Interviewer: What surface does the binder cover?

Designer: A patch of the UPF0225 protein AMETH_4412 where helix and strand residues form a hydrophobic cluster, bordered by loops and an arginine-rich strand. The binder is a nanobody. Every structure and outcome here is computed rather than measured, with each effect resting on a score for the modelled interface.

Interviewer: The target sequence is: MRCPCGSGETYENCCAPLHRGESAAPTAERLMRARFSAFAVGDVGYLLASWHPDTRPATIRLDPDQRWTRLEVLATTGGSPFHTDGTVEFRAHYRTPDGPGSLHEDSEFTRVDGRWVYTRPRRVARRA

The starting nanobody is: EVQLVESGGGVVQPGGSLRLSCAASGFTISDYFLYWYRQAAGIERELIASITSKGNIYYVDSVKGRFTISRDNSENTMYLQMNSLRAEDTGLYYCAASDQSGALPSLSDYYWGQGTLVTVSS

Backbone model:
Amino acid sequence: MRCPCGSGETYENCCAPLHRGESAAPTAERLMRARFSAFAVGDVGYLLASWHPDTRPATIRLDPDQRWTRLEVLATTGGSPFHTDGTVEFRAHYRTPDGPGSLHEDSEFTRVDGRWVYTRPRRVARRA
Amino acid sequence: EVQLVESGGGVVQPGGSLRLSCAASGFTISDYFLYWYRQAAGIERELIASITSKGNIYYVDSVKGRFTISRDNSENTMYLQMNSLRAEDTGLYYCAASDQSGALPSLSDYYWGQGTLVTVSS
């Protein structure tokens, strides 16, 4: 299957190695794409493992009636292999029985023990 | 019905103080990530402070040292103490709550209050 992150690669050749722990995301943007892919395939373990321990929820609820369809990365700050902090602004598209919608968030990422993790939202808006 | 209601906004001179409250009903705040956002005219709402369900606190640099976020779970209420107010602190202040802290949360939206206006003018 094509990778949900939108790279144009197959899932097996794109996000699956990251989800299996065989490699780590080298940038905040790469991590955001891997996390979107994990949401789309239901890999809760990867989502929790790539979440800052101070902000991580105890559990993650996935809605079986919502399907993530596309991730659109709009902008980034920092987040390179040489940074310790970064942001990724994105629009994530989804469908529900009530029709399509999207979520806009500008998300903060940081390094914990040398690895990029999702930390917190900076701005959030929802659009149907 | 889930509801967040802000209060405590008003007009204050530079250097003054205000205390904002965010009273929650229809859910228990102790299990939620709580946020204060500020919206200046012509700008999208921006996070200024948050407190996680575990009690971890974050402030943006522009308010750090001047603002204090806290929660009182027995009153089901979050607070923002704002000291040393400046003209650039003028805006609508919104409280928000989320059970999953963003970055592709569940389909549940953030719960939002209506906003309370803070005006800092001489």

Numbering runs sequentially along each chain, without an antibody scheme. Each round mutates the parent sequence, meaning the best design so far. What does L104K do?

Designer: Leu104, in CDR3, rests against the target's Met32, Phe36, Phe39, Trp68 and Phe90. The mutant is a poorer predicted binder, with no reliable placement on the target. Burying a charge among those nonpolar residues is probably costly.

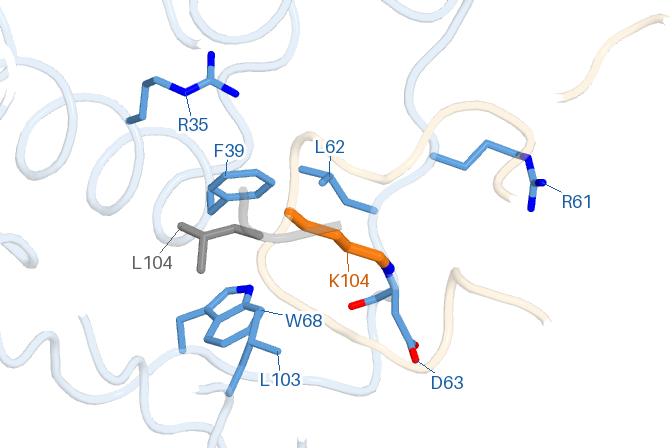
L104K is shown near target Phe39, Trp68 and Leu103, with the old side chain gray, the new one orange and target residues blue. Throughout, dashed lines are the polar contacts of just the one model drawn; a bond that most other predictions lack is treated as absent in the text.

Interviewer: And Q100L/G102E?

Designer: In CDR3, Gln100 hydrogen-bonds to the backbone of target Arg61, while Gly102 grazes Trp51, Glu105 and Tyr118. The pair is far inferior by the score and yields no trustworthy pose. Glutamate may be crowded or repelled by target Glu105, but either mutation could be responsible.

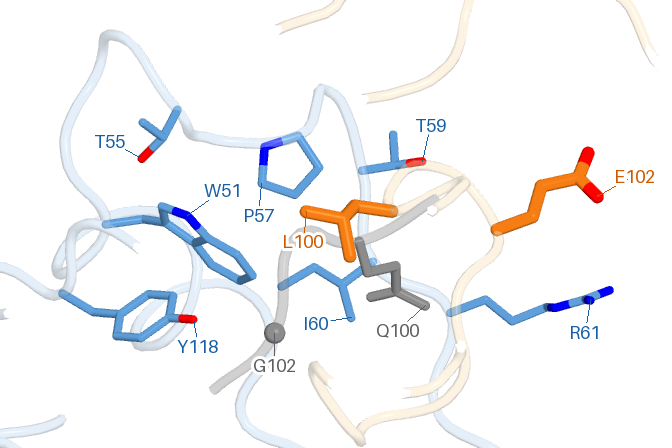
Q100L/G102E appears with target Trp51, Arg61 and Tyr118.

Interviewer: What about A103R/P105V?

Designer: These flank Leu104. Ala103 makes backbone hydrogen bonds to target Glu105 and Tyr118, and Pro105 brushes target Trp68 and Leu103. This is a poorer predicted binder whose position is uncertain. Added bulk or the loss of proline's rigidity may distort the loop.

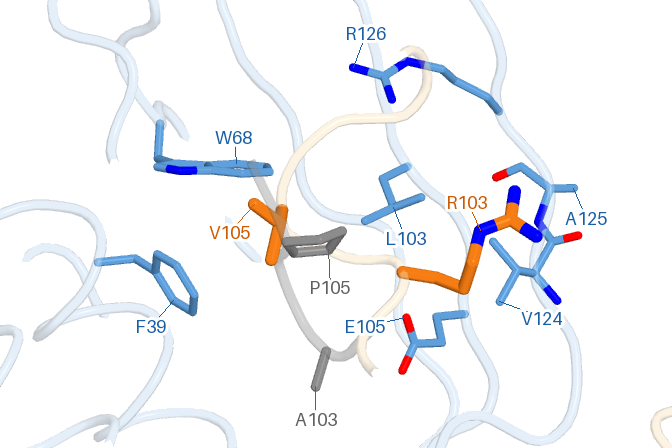
A103R/P105V is laid onto the earlier pose, near target Trp68, Leu103 and Glu105.

Interviewer: How does F33V/Y58W fare?

Designer: Phe33 in CDR1 lies against target Thr55 and Pro57, and Tyr58 in CDR2 against target Arg120. The result is superior by the score and becomes the parent sequence. Trp58 reaches both Arg120 and Arg122, plausibly because its broader ring accommodates two arginines. Val33 has no stable contact, and the binder's Thr52, Lys54 and Asn56 lose interactions too.

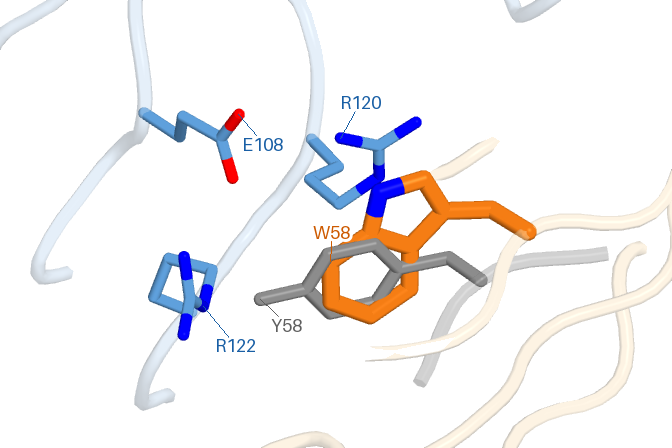
Y58W is drawn with target Glu108, Arg120 and Arg122.

Interviewer: What happens with T52S/P105R?

Designer: Thr52 in CDR2 skims target Asp54, and Pro105 still brushes Trp68 and Leu103. The variant is inferior by the score. Ser52 stays marginal, while Arg105 forms a salt bridge with target Asp63 and the binder's Leu107 leaves target Tyr94. The new charge pair may come at the expense of loop shape.

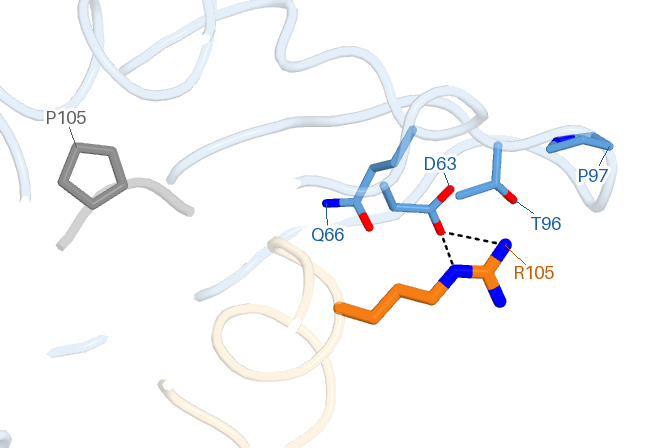
P105R is shown near target Asp63 and Gln66, with the old binder laid onto the new pose.

Interviewer: And W58Y?

Designer: Trp58 spans target Arg120 and Arg122. Restoring tyrosine gives a poorer predicted binder. The ring loses Arg122, although the binder's Asn56 regains target Asp54. This isolates a benefit of tryptophan, probably its wider coverage.

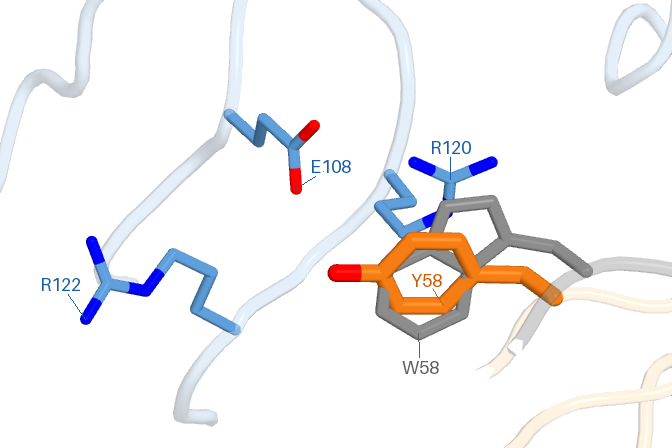
W58Y appears beside target Arg120 and Arg122.

Interviewer: What about W58Y/Q100W?

Designer: Trp58 covers those same arginines, and in this parent Gln100 only grazes target Trp51, Pro57 and Ile60. By the score, the pair is far inferior, and no dependable pose emerges. The drop exceeds that of W58Y alone, suggesting that tryptophan is too bulky at position 100.

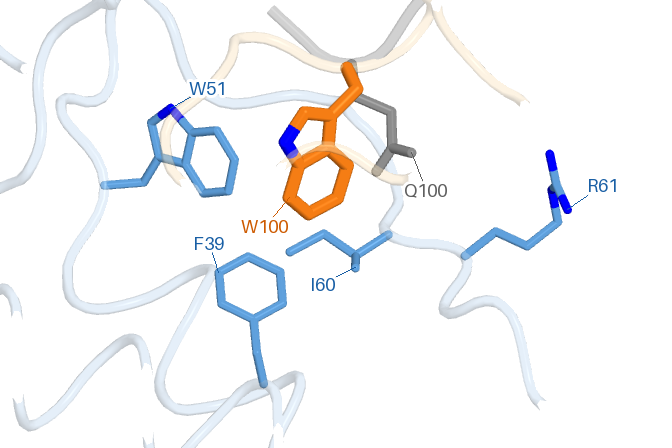
Q100W is drawn with target Trp51, Ile60 and Arg61.

Interviewer: How does D99E/L104P do?

Designer: Asp99 in CDR3 forms a salt bridge with target Arg61, and Leu104 contacts target Met32, Phe39 and Phe90. This is a much poorer predicted binder that cannot be placed reliably. Glutamate keeps the charge, so I suspect the proline, which shortens the side chain's reach and constrains the backbone, though the two effects aren't separated.

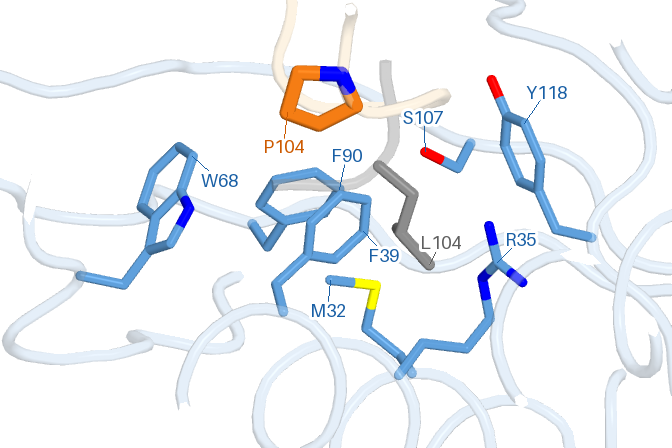
L104P is laid onto the earlier pose, among target Met32, Phe39 and Phe90.

Interviewer: And S101G?

Designer: Ser101 in CDR3 makes only glancing contact with target Pro57. Glycine gives a better predicted binder and is carried forward. Its backbone hydrogen-bonds to target Tyr118, and the binder's Ala103 recovers its starting contacts with Glu105 and Tyr118. Removing the side chain probably lets the loop settle closer.

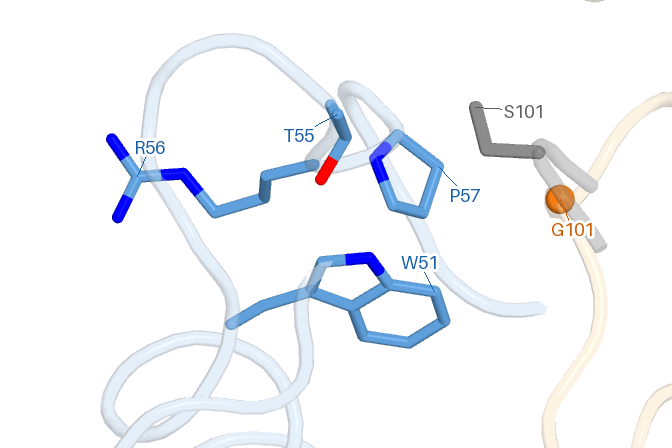
S101G appears near target Trp51, Thr55 and Pro57.

Interviewer: What does T52V/Q100V do?

Designer: Thr52 skims target Asp54 and Thr55. Gln100 now lies against target Ile60 and Arg61, hydrogen-bonding to the latter's backbone. The mutant is inferior by the score. Val52 meets Thr55 and the framework gains contacts, but Val100 sits loosely, and Gly101 and Ala103 each lose a hydrogen bond. Gains elsewhere apparently cannot offset a looser CDR3.

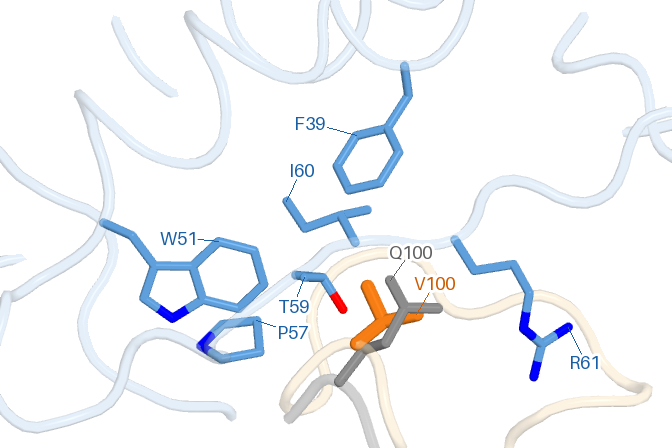
Q100V is shown with target Pro57, Ile60 and Arg61.

Interviewer: And Q100Y?

Designer: Gln100 starts with the same packing and hydrogen bond. Tyrosine makes a poorer predicted binder. It rests on target Pro57 and Ile60 without bonding to Arg61, suggesting that glutamine's amide matters more than extra surface.

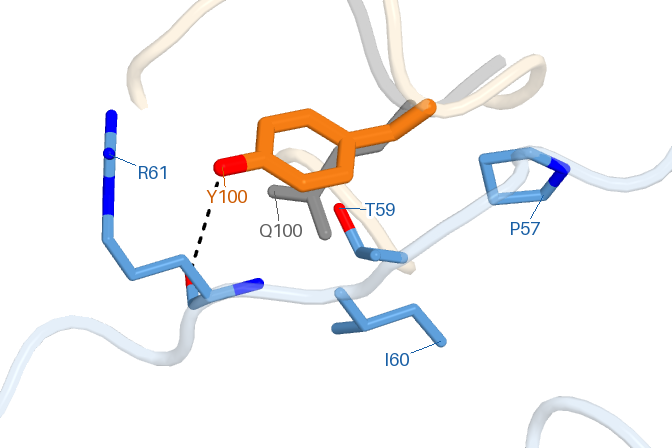
Q100Y is drawn beside target Pro57, Ile60 and Arg61.

Interviewer: What about N56F/D99S?

Designer: Asn56 in CDR2 hydrogen-bonds to the backbone of target Asp54, and Asp99 pairs with target Arg61. The score is about level, so the parent sequence stays. Phe56 leans on Asp54, Ser99 only grazes target Pro57, and Gly101 loses its bond to target Tyr118. Either the salt bridge is dispensable or the ring compensates; the contacts don't settle which.

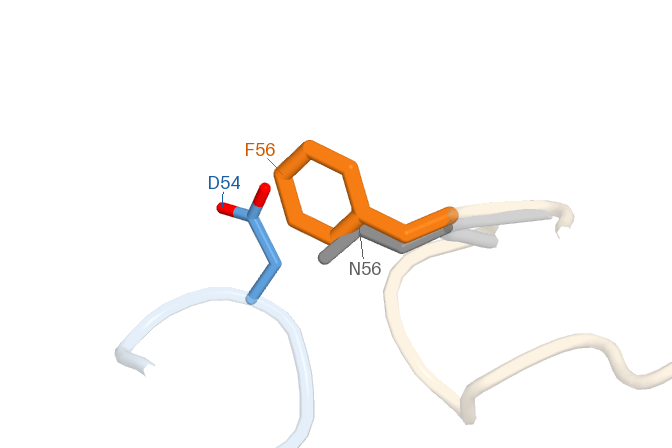
N56F appears with target Asp54.

Interviewer: How does G101T fare?

Designer: Gly101 bonds through its backbone to target Tyr118. Threonine is far inferior by the score. It packs and hydrogen-bonds with target Arg61 instead, while Gln100 loses its own bond there. The branched side chain probably forces the loop into a less favorable arrangement despite the new bonds.

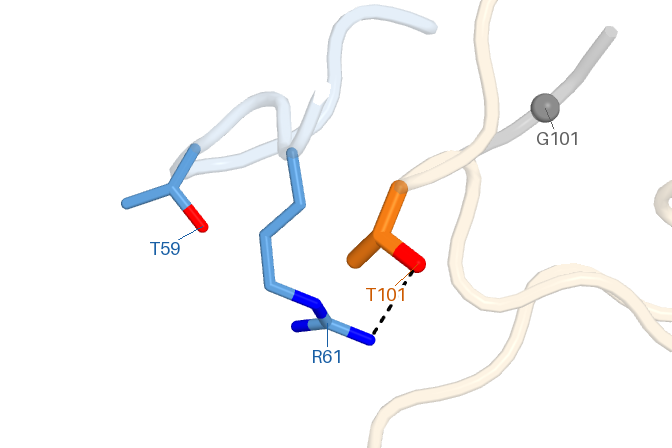
G101T is shown with target Thr59 and Arg61, the old binder laid onto the new pose.

Interviewer: And L104S?

Designer: Leu104 sits in the target's hydrophobic cluster. With serine, the design is a poorer predicted binder. Ser104 merely brushes target Phe39, and Gly101 loses its bond to Tyr118. A small polar group presumably leaves the space unfilled.

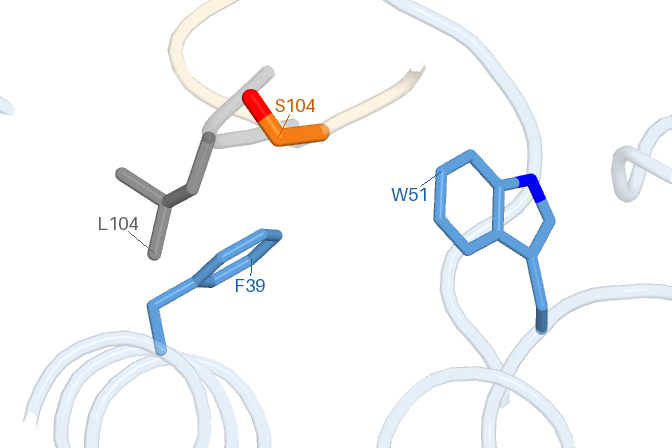
L104S appears near target Phe39 and Trp51, the old binder laid onto the new pose.

Interviewer: What happens with N56H/L104A?

Designer: Asn56 bonds to target Asp54, and Leu104 occupies that same cluster. The outcome is a much poorer predicted binder. His56 touches Asp54 without the hydrogen bond, and Ala104 scarcely reaches target Phe39 and Leu103, although Pro105 gains packing against target Trp68. Losing leucine is the likelier cause, given the serine result, but histidine may contribute.

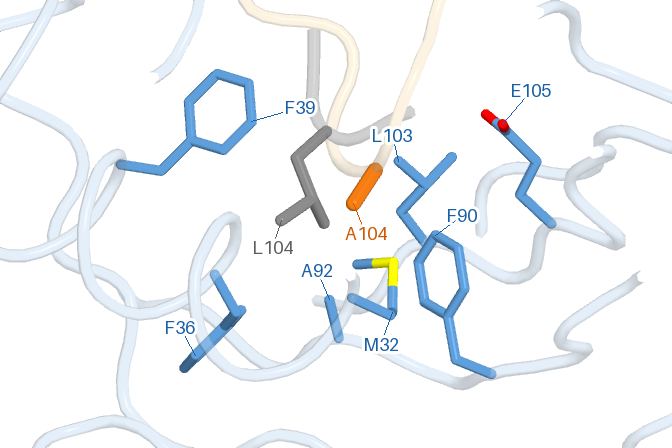
L104A is drawn among target Met32, Phe36, Phe39 and Phe90.

Interviewer: And N56Y/L107Y?

Designer: Asn56 again bonds to target Asp54. Leu107 in CDR3 lies against target Gln66, Tyr94 and Thr96, with a backbone hydrogen bond to Gln66. The pair is superior by the score and is kept. Tyr107 retains those contacts and adds target Arg127, while Tyr56 rests on Asp54 without the bond. The binder's Arg45 also meets target Arg126, and Gln100 bonds to the backbone of target Thr59. Reaching the arginine-rich tail may help, but neither mutation can be credited alone.

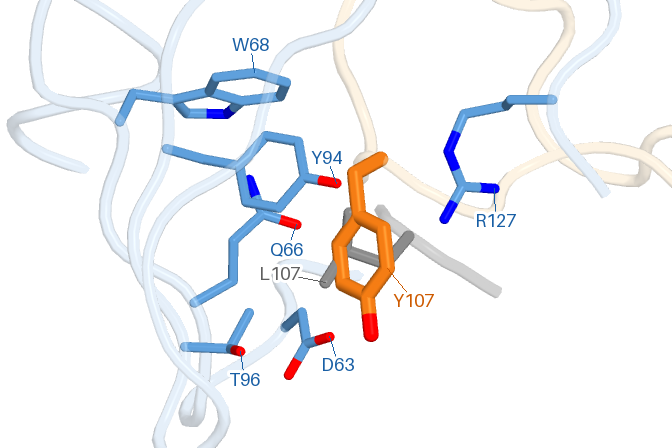
L107Y appears with target Gln66, Tyr94, Thr96 and Arg127.

Interviewer: Which design is best overall?

Designer: The one carrying F33V/N56Y/Y58W/S101G/L107Y, a far better predicted binder than the start, with a confidently modelled interface. Its sequence is: EVQLVESGGGVVQPGGSLRLSCAASGFTISDYVLYWYRQAAGIERELIASITSKGYIWYVDSVKGRFTISRDNSENTMYLQMNSLRAEDTGLYYCAASDQGGALPSYSDYYWGQGTLVTVSS

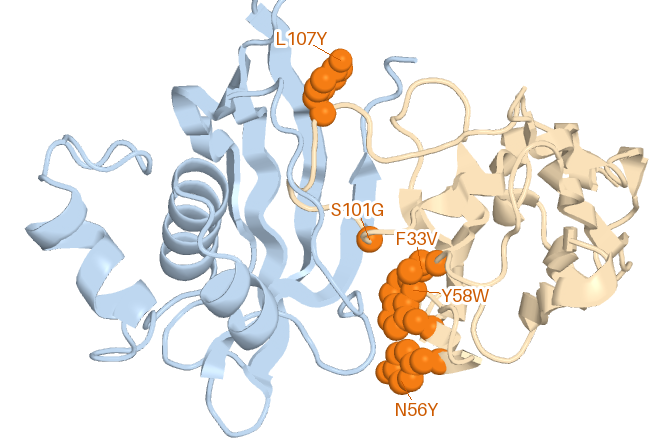
The whole final complex shows the target pale blue, the binder pale orange and side chains that differ from the start as orange spheres.

Interviewer: What does this target want from a binder?

Designer: The predictions favor an interface centred on CDR3, with leucine at 104 filling the target's cluster of Met32, Phe36, Phe39, Trp68 and Phe90. Around it, they favor glycine at 101, which with Ala103 offers backbone bonds to target Tyr118, and glutamine at 100 to bond with the backbone of target Thr59 and Arg61.

At the edges, they favor tryptophan at 58 across target Arg120 and Arg122, and tyrosines at 56 and 107, supported only as a pair. Asp99 keeps its salt bridge to target Arg61, though it may not be essential.

They disfavor charged or small residues at 104, threonine at 101 and tyrosine at 100, as well as combinations that put proline at 104, nonpolar side chains at 100, or replacements at Gly102, Ala103 or Pro105. New contacts seem to be worth little when they unseat that loop.